The target is a C40 family peptidase from Actinospicaceae.

Target sequence: MITAGAGVAGSSEASAGVRAHHHHARTARHHHHHHEAMVERRPARRPTIVLQPPPSSTSTRGRIALDFAIRQIGKPYVYGGAGPDSYDCSGLTQRAWRAAGVRIPRTTWEQARFGAPVSLDRIQPGDLVIFYADASHVGLYAGDGKVVVAPHQGTYVTVQLMKWMPVHTVRRPG

Starting minibinder sequence: MTKEELEKAVKDKSLTLSELYIQLQTMIFDAGKKLGDPEAFKEYIRRLFEILEEHLDPEDAEDMIELLMELAKMVLEKAKKQ

A model of the two together, with the target as the first chain:
Amino acid sequence: MITAGAGVAGSSEASAGVRAHHHHARTARHHHHHHEAMVERRPARRPTIVLQPPPSSTSTRGRIALDFAIRQIGKPYVYGGAGPDSYDCSGLTQRAWRAAGVRIPRTTWEQARFGAPVSLDRIQPGDLVIFYADASHVGLYAGDGKVVVAPHQGTYVTVQLMKWMPVHTVRRPG
Amino acid sequence: MTKEELEKAVKDKSLTLSELYIQLQTMIFDAGKKLGDPEAFKEYIRRLFEILEEHLDPEDAEDMIELLMELAKMVLEKAKKQ
Repeated sequence: MITAGAGVAGSSEASAGVRAHHHHARTARHHHHHHEAMVERRPARRPTIVLQPPPSSTSTRGRIALDFAIRQIGKPYVYGGAGPDSYDCSGLTQRAWRAAGVRIPRTTWEQARFGAPVSLDRIQPGDLVIFYADASHVGLYAGDGKVVVAPHQGTYVTVQLMKWMPVHTVRRPG
Repeated sequence: MTKEELEKAVKDKSLTLSELYIQLQTMIFDAGKKLGDPEAFKEYIRRLFEILEEHLDPEDAEDMIELLMELAKMVLEKAKKQ
């Protein structure tokens, strides 16, 4: 089915301003052990710190923005959406940072130039992760290589792995 | 998308991992709305995971399943709120 990548992936962002988003990449063994996934001896809690939130005793604005974005998981993507019932990618990040008391620009390409640039090895929860060379998609870093995003029409706010999409830049609004 | 279409897409590598996850997300949300019985929903999820484990590289399958399991739990929780 094409929707995910074809016409939209139009790797290029149309320009028209409010457009939030899109893109991605289009474009991903064998033999392993699988049991009833919901009930398994597979350890759901790994010794990694992935399953634990960052130390919350020092709540940062990025942490507050991330917590807001996590509460939006399951809400639909709607082009131009900026909450409370629906979001596009940059509307989600904008609303999340607004919850943290920081105003950031509405569009993804403006967000790609806002705040302080952050190298990947210093990324923190709440940082804006802008994807693709044309800066056509954005999410909030959620720790452990994860991002909260609103992907595209027909989908819902969700968590993805950051490595599944090419990172263009990372920004820290506040 | 049906399970057969999903299995073919995974085997053919016609979707990126991000695209695959998003298709699975949609399928899981739709199944949560359509299947009222929690056990039927869990069985549906189990069968999706079997397809992933059988056809994706183990590391990719593990990553995908970890995220999908969290999503499935959220769908179950939302269904109970009402």

All structures here are modeled, and every effect on binding is a prediction drawn from them rather than a measurement.

In the first candidate, Leu17Met, Phe49Val and Glu59Trp leave predicted binding about the same as in the starting design, which remains the template. Met17 rests against target Trp164 as leucine does, suggesting that either aliphatic side chain suits this ring. Binder positions 49 and 59 make no lasting contact before or after, although the binder adopts a different pose.

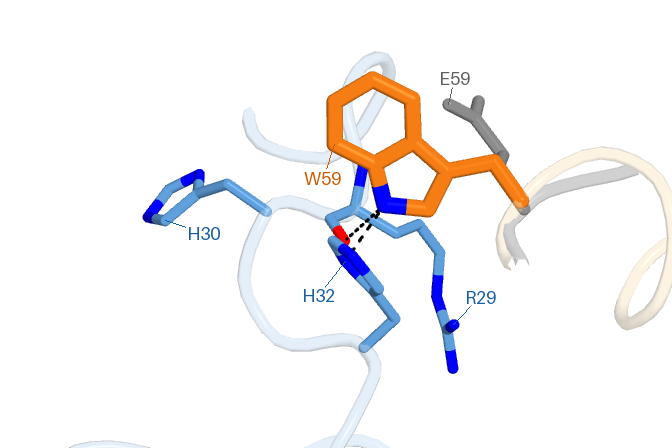
Glu59Trp near target Arg29, His30 and His32, with the old binder laid onto the new pose, the old side chain gray, the new one orange and target residues blue. Dashes in these pictures mark polar contacts in a single prediction; a bond that most other predictions lack is treated as absent in the text.

The binder next receives Gln25Glu, Lys42Tyr and Leu67Lys, and the outcome is a large decline in predicted binding. In the template, Gln25 hydrogen-bonds to target Thr158, Lys42 touches target Met38, and Leu67 sits against target Val159, Gln160, Leu161 and Trp164. The candidate cannot be placed reliably, so its contacts are unknown. A charged lysine facing that largely hydrophobic patch is one plausible cause.

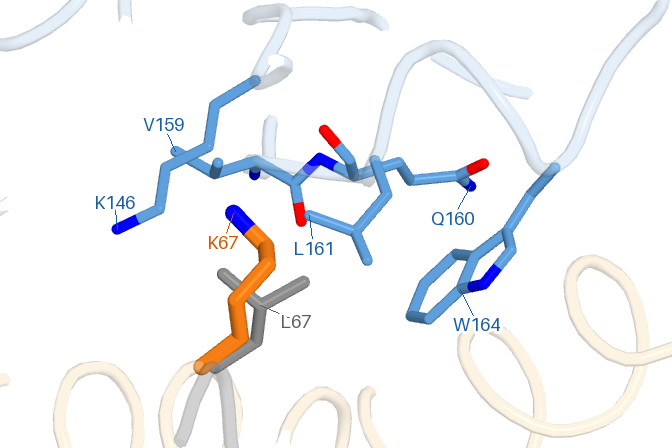
Leu67Lys, laid onto the template's pose, beside target Lys146, Val159, Gln160, Leu161 and Trp164.

Calculations indicate that Gln25Arg, Arg46Leu and Leu56Ser disfavor complex formation. Of the three binder residues, only Gln25 engages the target in the template, at Thr158. A longer, charged arginine may fit poorly there, but no dependable pose emerges to confirm this. The template is unchanged.

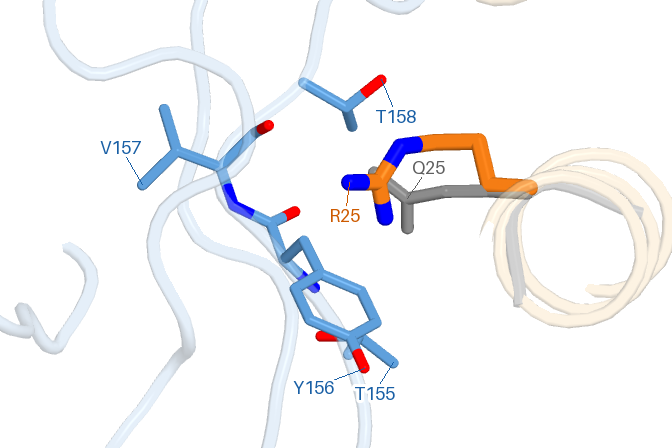
Gln25Arg, laid onto the template's pose, beside target Thr155, Tyr156, Val157 and Thr158.

For the binder carrying Thr16Ser, Asp30Ile and Glu66Ile, modeled association is on par with the template, which is retained. The original residues only graze target Arg26, Tyr156 and Lys146, respectively, and their replacements hold no contact in a different pose. Such marginal contacts appear to contribute little.

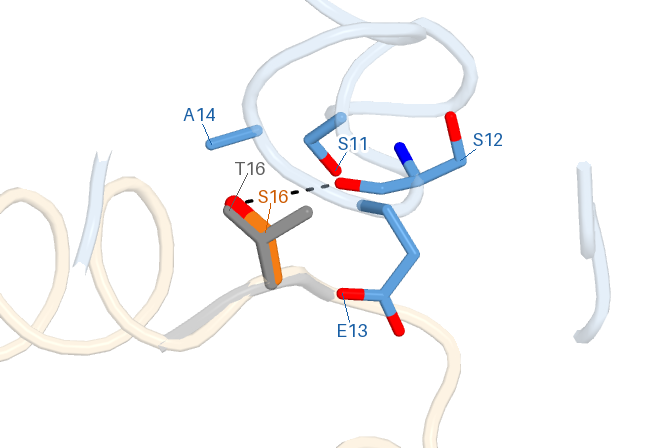
Thr16Ser near target Ser11, Ser12, Glu13 and Ala14, with the old binder laid onto the new pose.

Here Glu59Asp and Glu62Asp keep predicted binding steady. The pose shifts, and the shorter Asp62 lacks the salt bridge that Glu62 forms with target Arg46, while binder position 59 stays out of contact. That salt bridge therefore seems dispensable. Neither mutation is carried forward.

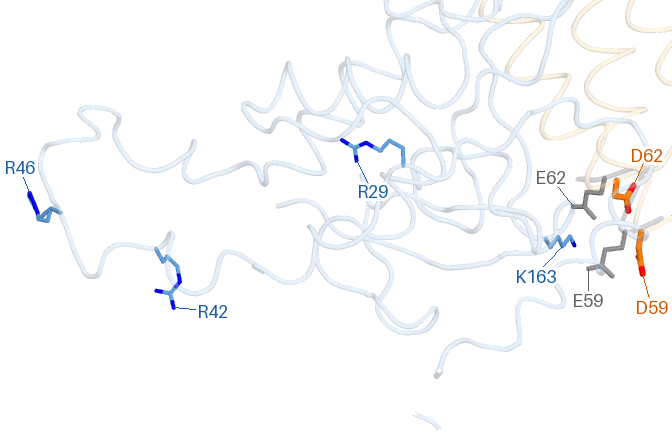
Glu62Asp and Glu59Asp with target Arg29, Arg42, Arg46 and Lys163.

The pair Ser18Gln and Tyr21Asn is a large predicted gain for binding, and this candidate becomes the template. Ser18 hydrogen-bonds to target Gln160. In the new pose, Gln18 does so too, adds a backbone hydrogen bond to the same residue and reaches target Met165. Asn21 gives up the tyrosine's hydrogen bonds to target Thr158 and the Val159 backbone, bonding instead to Gln160 while still touching Trp164. Amides both donate and accept hydrogen bonds, so their convergence on target Gln160 may explain the gain, though neither mutation is tested alone.

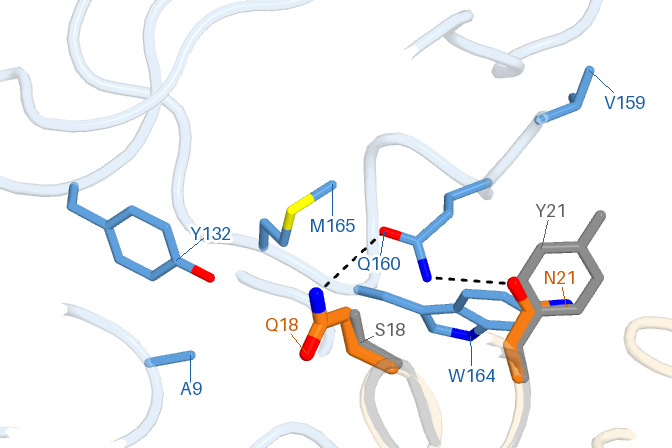
Ser18Gln and Tyr21Asn near target Val159, Gln160, Trp164 and Met165, with the old binder laid onto the new pose.

In the next candidate, Leu17Tyr, Gln18Ile and Leu67Phe render predicted binding far weaker, and the template stands. The pose differs, and Ile18, whose side chain cannot hydrogen-bond, loses target Gln160 and Met165 and keeps only Trp164. Tyr17 loses the leucine's contact with target Trp164, while Phe67 retains target Leu161 and Trp164 but not Lys146 or Gln160. Both the missing polar bonds and the added aromatic bulk may contribute.

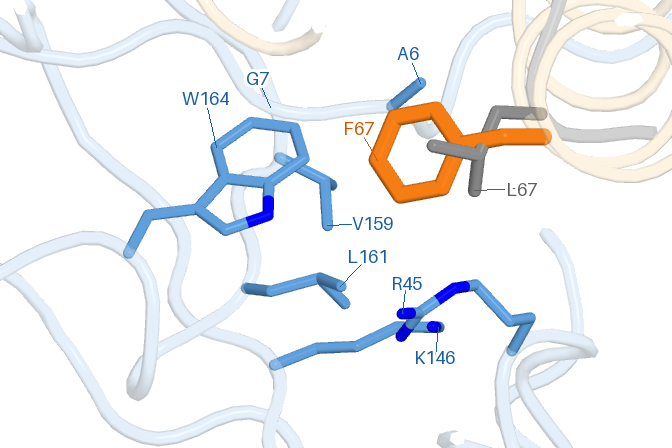
Leu67Phe near target Lys146, Val159, Leu161 and Trp164, with the old binder laid onto the new pose.

The mutations Ile22Val, Asp57Glu and Lys78Arg are introduced, and the computed outcome is an improvement that makes this candidate the template. The smaller Val22 stays against target loop residues Pro151, His152 and Thr155 but no longer reaches Gln160. Whereas Lys78 only brushes target Ile73, Arg78 hydrogen-bonds to its backbone. Binder position 57 remains outside the interface. The arginine's reach and hydrogen-bond donors offer a likely, though not isolated, explanation.

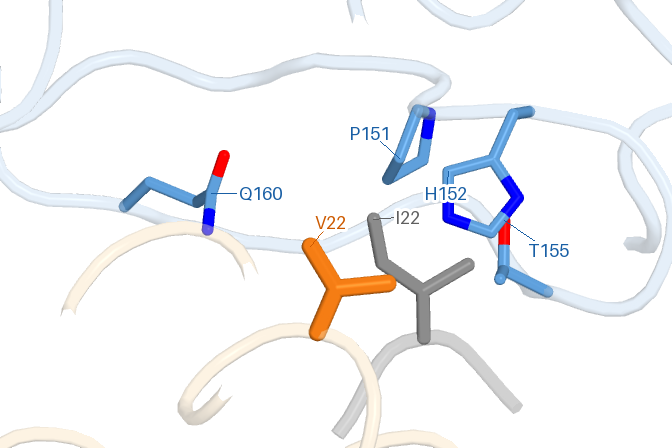
Ile22Val with target Pro151, His152, Thr155 and Gln160.

Calculations indicate that Gln25Met and Glu70Met disfavor complex formation, so the template is kept. In a shifted pose, Met25 lies against target Pro151, Thr155, Tyr156 and Thr158 but lacks the glutamine's hydrogen bonds to Thr158 and the Val159 backbone. Met70 gains a contact with target Lys146. In this setting, the added nonpolar contact apparently does not repay the lost bonds.

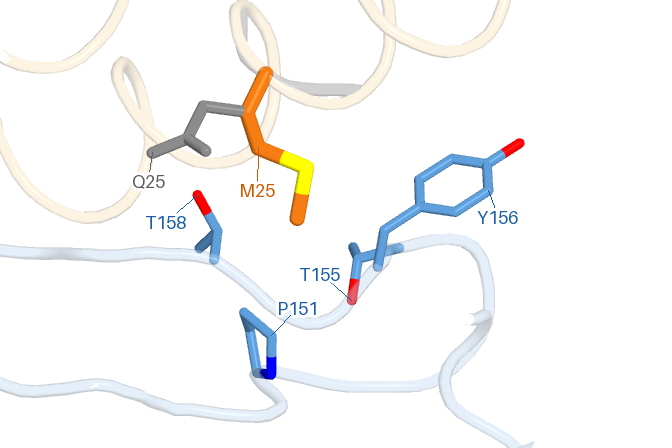
Gln25Met near target Pro151, Thr155, Tyr156 and Thr158, with the old binder laid onto the new pose.

For the binder carrying Phe29Leu and Asp63Tyr, predicted association is disfavored relative to the template. Leu29 still meets target Gly74 and Tyr156 but loses Ile73. Tyr63 touches target Arg46, Leu161 and Lys163, yet being neutral cannot keep the aspartate's salt bridge to Lys163. The pose also shifts, costing binder Gln18 its backbone hydrogen bond to target Gln160, Asn21 its bond to the same residue, and Gln25 its bond to target Thr158. The penalty may thus be spread across the interface.

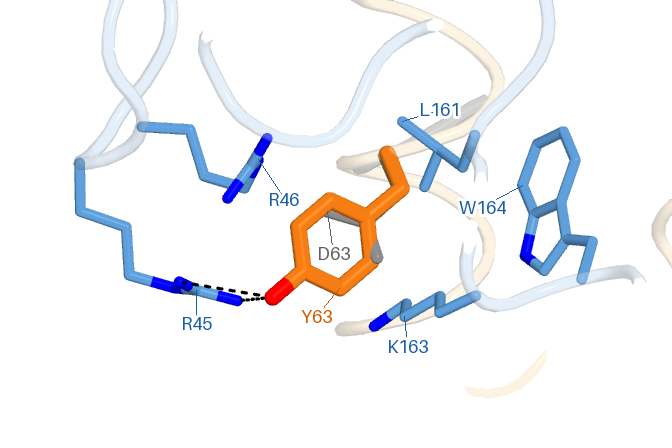
Asp63Tyr near target Arg46, Leu161, Lys163 and Trp164, with the old binder laid onto the new pose.

Here Glu59Met and Met74Asn lower predicted binding and are not adopted. In the current template, Glu59 forms a salt bridge with target Arg26 and Met74 leans on target Ile73, and both contacts vanish as the pose shifts. A short, polar asparagine is probably a poor partner for isoleucine, although the lost charge pair may also matter.

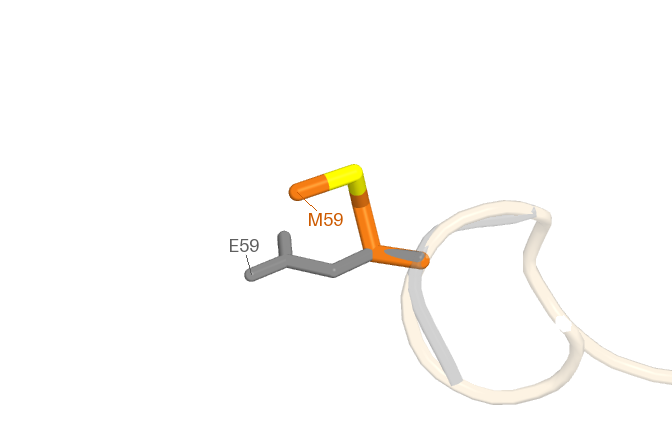
Glu59Met, with the old binder laid onto the new pose and no target residue close enough to be drawn.

The combination of Asn21Tyr, Leu52Pro and Asp63Glu is a predicted loss for binding, leaving the template in place. In a different pose, Tyr21 hydrogen-bonds to the backbone of target Val159 instead of to Gln160, and Glu63 holds neither target Leu161 nor Lys163. Pro52 merely skims target Asp144 and Lys146, but a proline within the binder's third helix could distort the fold.

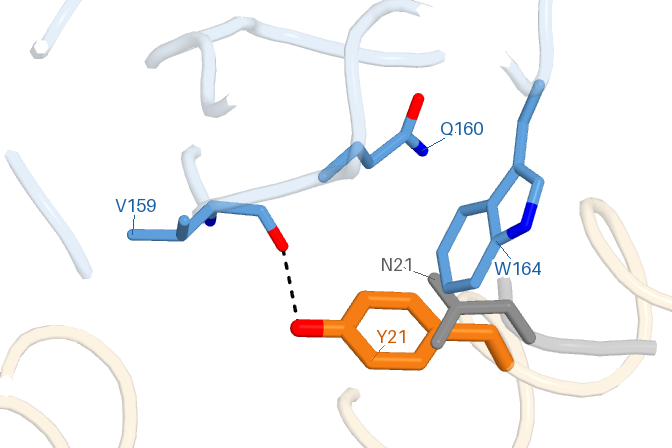
Asn21Tyr with target Val159, Gln160 and Trp164.

In the next candidate, Gln25Met, Glu70Met and Leu71Ile render predicted binding stronger, and all three enter the template. Met25 touches target Thr158 without the glutamine's hydrogen bonds, and Met70 meets target Lys146. Because the two methionines alone are unfavorable on the same template, Leu71Ile makes the difference in their company. Its contacts hardly explain why: Leu71 grazes target Ile73, and Ile71 adds only faint contact with target Thr158 and Val159. The branched side chain may act through the shift in pose, in which binder Asn21 settles against target Gln160 while binder Gln18 loses its side-chain hydrogen bond there.

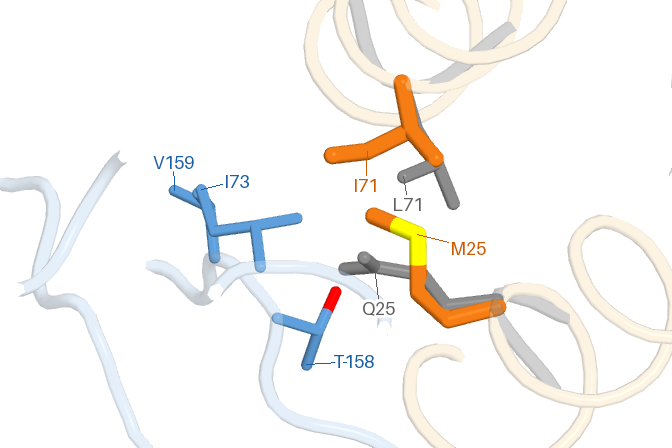
Gln25Met and Leu71Ile near target Ile73, Thr158 and Val159, with the old binder laid onto the new pose.

The binder then receives Thr16Pro, Asn21Tyr and Asp63Glu, with essentially no change in predicted binding, and the template is retained. Tyr21 trades the hydrogen bond to target Gln160 for bonds to Thr158 and the Val159 backbone. Glu63 preserves the salt bridge to target Lys163, and Pro16, like threonine, makes no stable contact. As the pose shifts, binder Glu19 gains a hydrogen bond to target His152, while binder Gln18 loses its backbone bond to target Gln160 and binder Glu66 its salt bridge to target Lys146. Gains and losses appear to cancel.

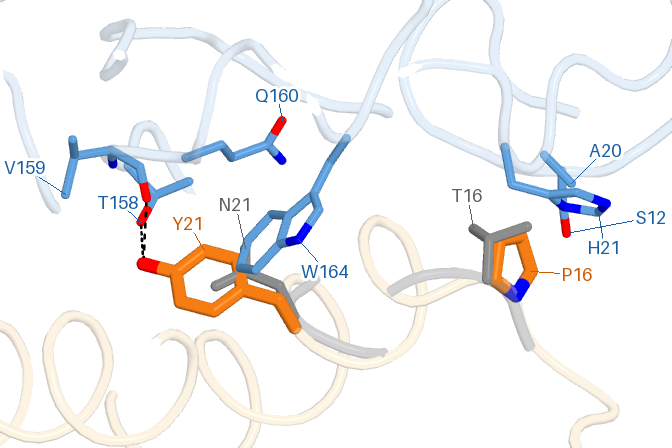
Asn21Tyr and Thr16Pro with target residues including Thr158, Val159, Gln160 and Trp164, the old binder laid onto the new pose.

Calculations indicate that Thr26Ala, Asp63Glu and Met74Leu disfavor complex formation. Direct contacts do not account for this, since Ala26 still meets target Tyr156, Glu63 target Leu161 and Lys163, and Leu74 target Ile73. The cost may come from the shifted pose, in which binder Phe29 loses its contact and Asp30 its hydrogen bond with target Tyr156. Binder Gln18 also loses its backbone bond to target Gln160, though Asn21 gains a bond to the backbone of target Val159.

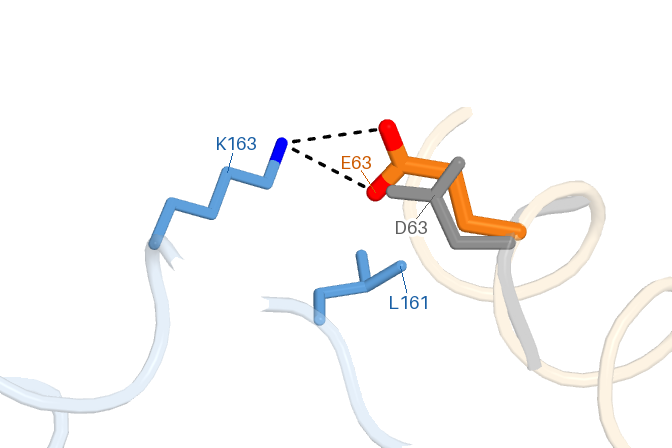
Asp63Glu near target Leu161 and Lys163, with the old binder laid onto the new pose.

The best design overall carries Ser18Gln, Tyr21Asn, Ile22Val, Gln25Met, Asp57Glu, Glu70Met, Leu71Ile and Lys78Arg. It is predicted to bind far better than the starting design, and its interface is modeled with confidence.

Final sequence: MTKEELEKAVKDKSLTLQELNVQLMTMIFDAGKKLGDPEAFKEYIRRLFEILEEHLEPEDAEDMIELLMMIAKMVLERAKKQ

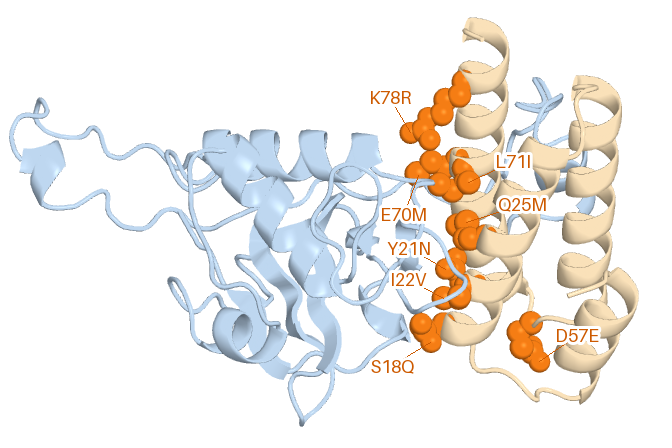
The whole final complex, with the target pale blue, the binder pale orange and side chains that differ from the start as orange spheres.

The predictions favor a binder whose second and fourth helices cover the target strand from Thr158 to Leu161, together with Trp164 and the neighboring loops. The amides Gln18 and Asn21 suit target Gln160, although tyrosine at binder position 21 can be tolerated. Aliphatic side chains at binder positions 17, 64 and 67 surround target Trp164, and a compact Val22 fits the loop at target Pro151. Binder Thr26, Phe29, Asp30 and Lys33 gather around target Tyr156, while target Ile73 takes hydrophobic contact from Phe29 and Met74 and a backbone hydrogen bond from Arg78. Acidic residues at binder positions 63 and 66 pair with target Lys163 and Lys146. Methionines at binder positions 25 and 70 are favored only alongside Ile71.

The features to avoid are inferred from combined mutations and are less certain individually. In the binder, the predictions disfavor charge at position 25 or 67, aromatic bulk at 17 or 67, a nonpolar residue at 18, a smaller side chain at 29, loss of the acid at 63, a short polar residue at 74, and proline within the third helix.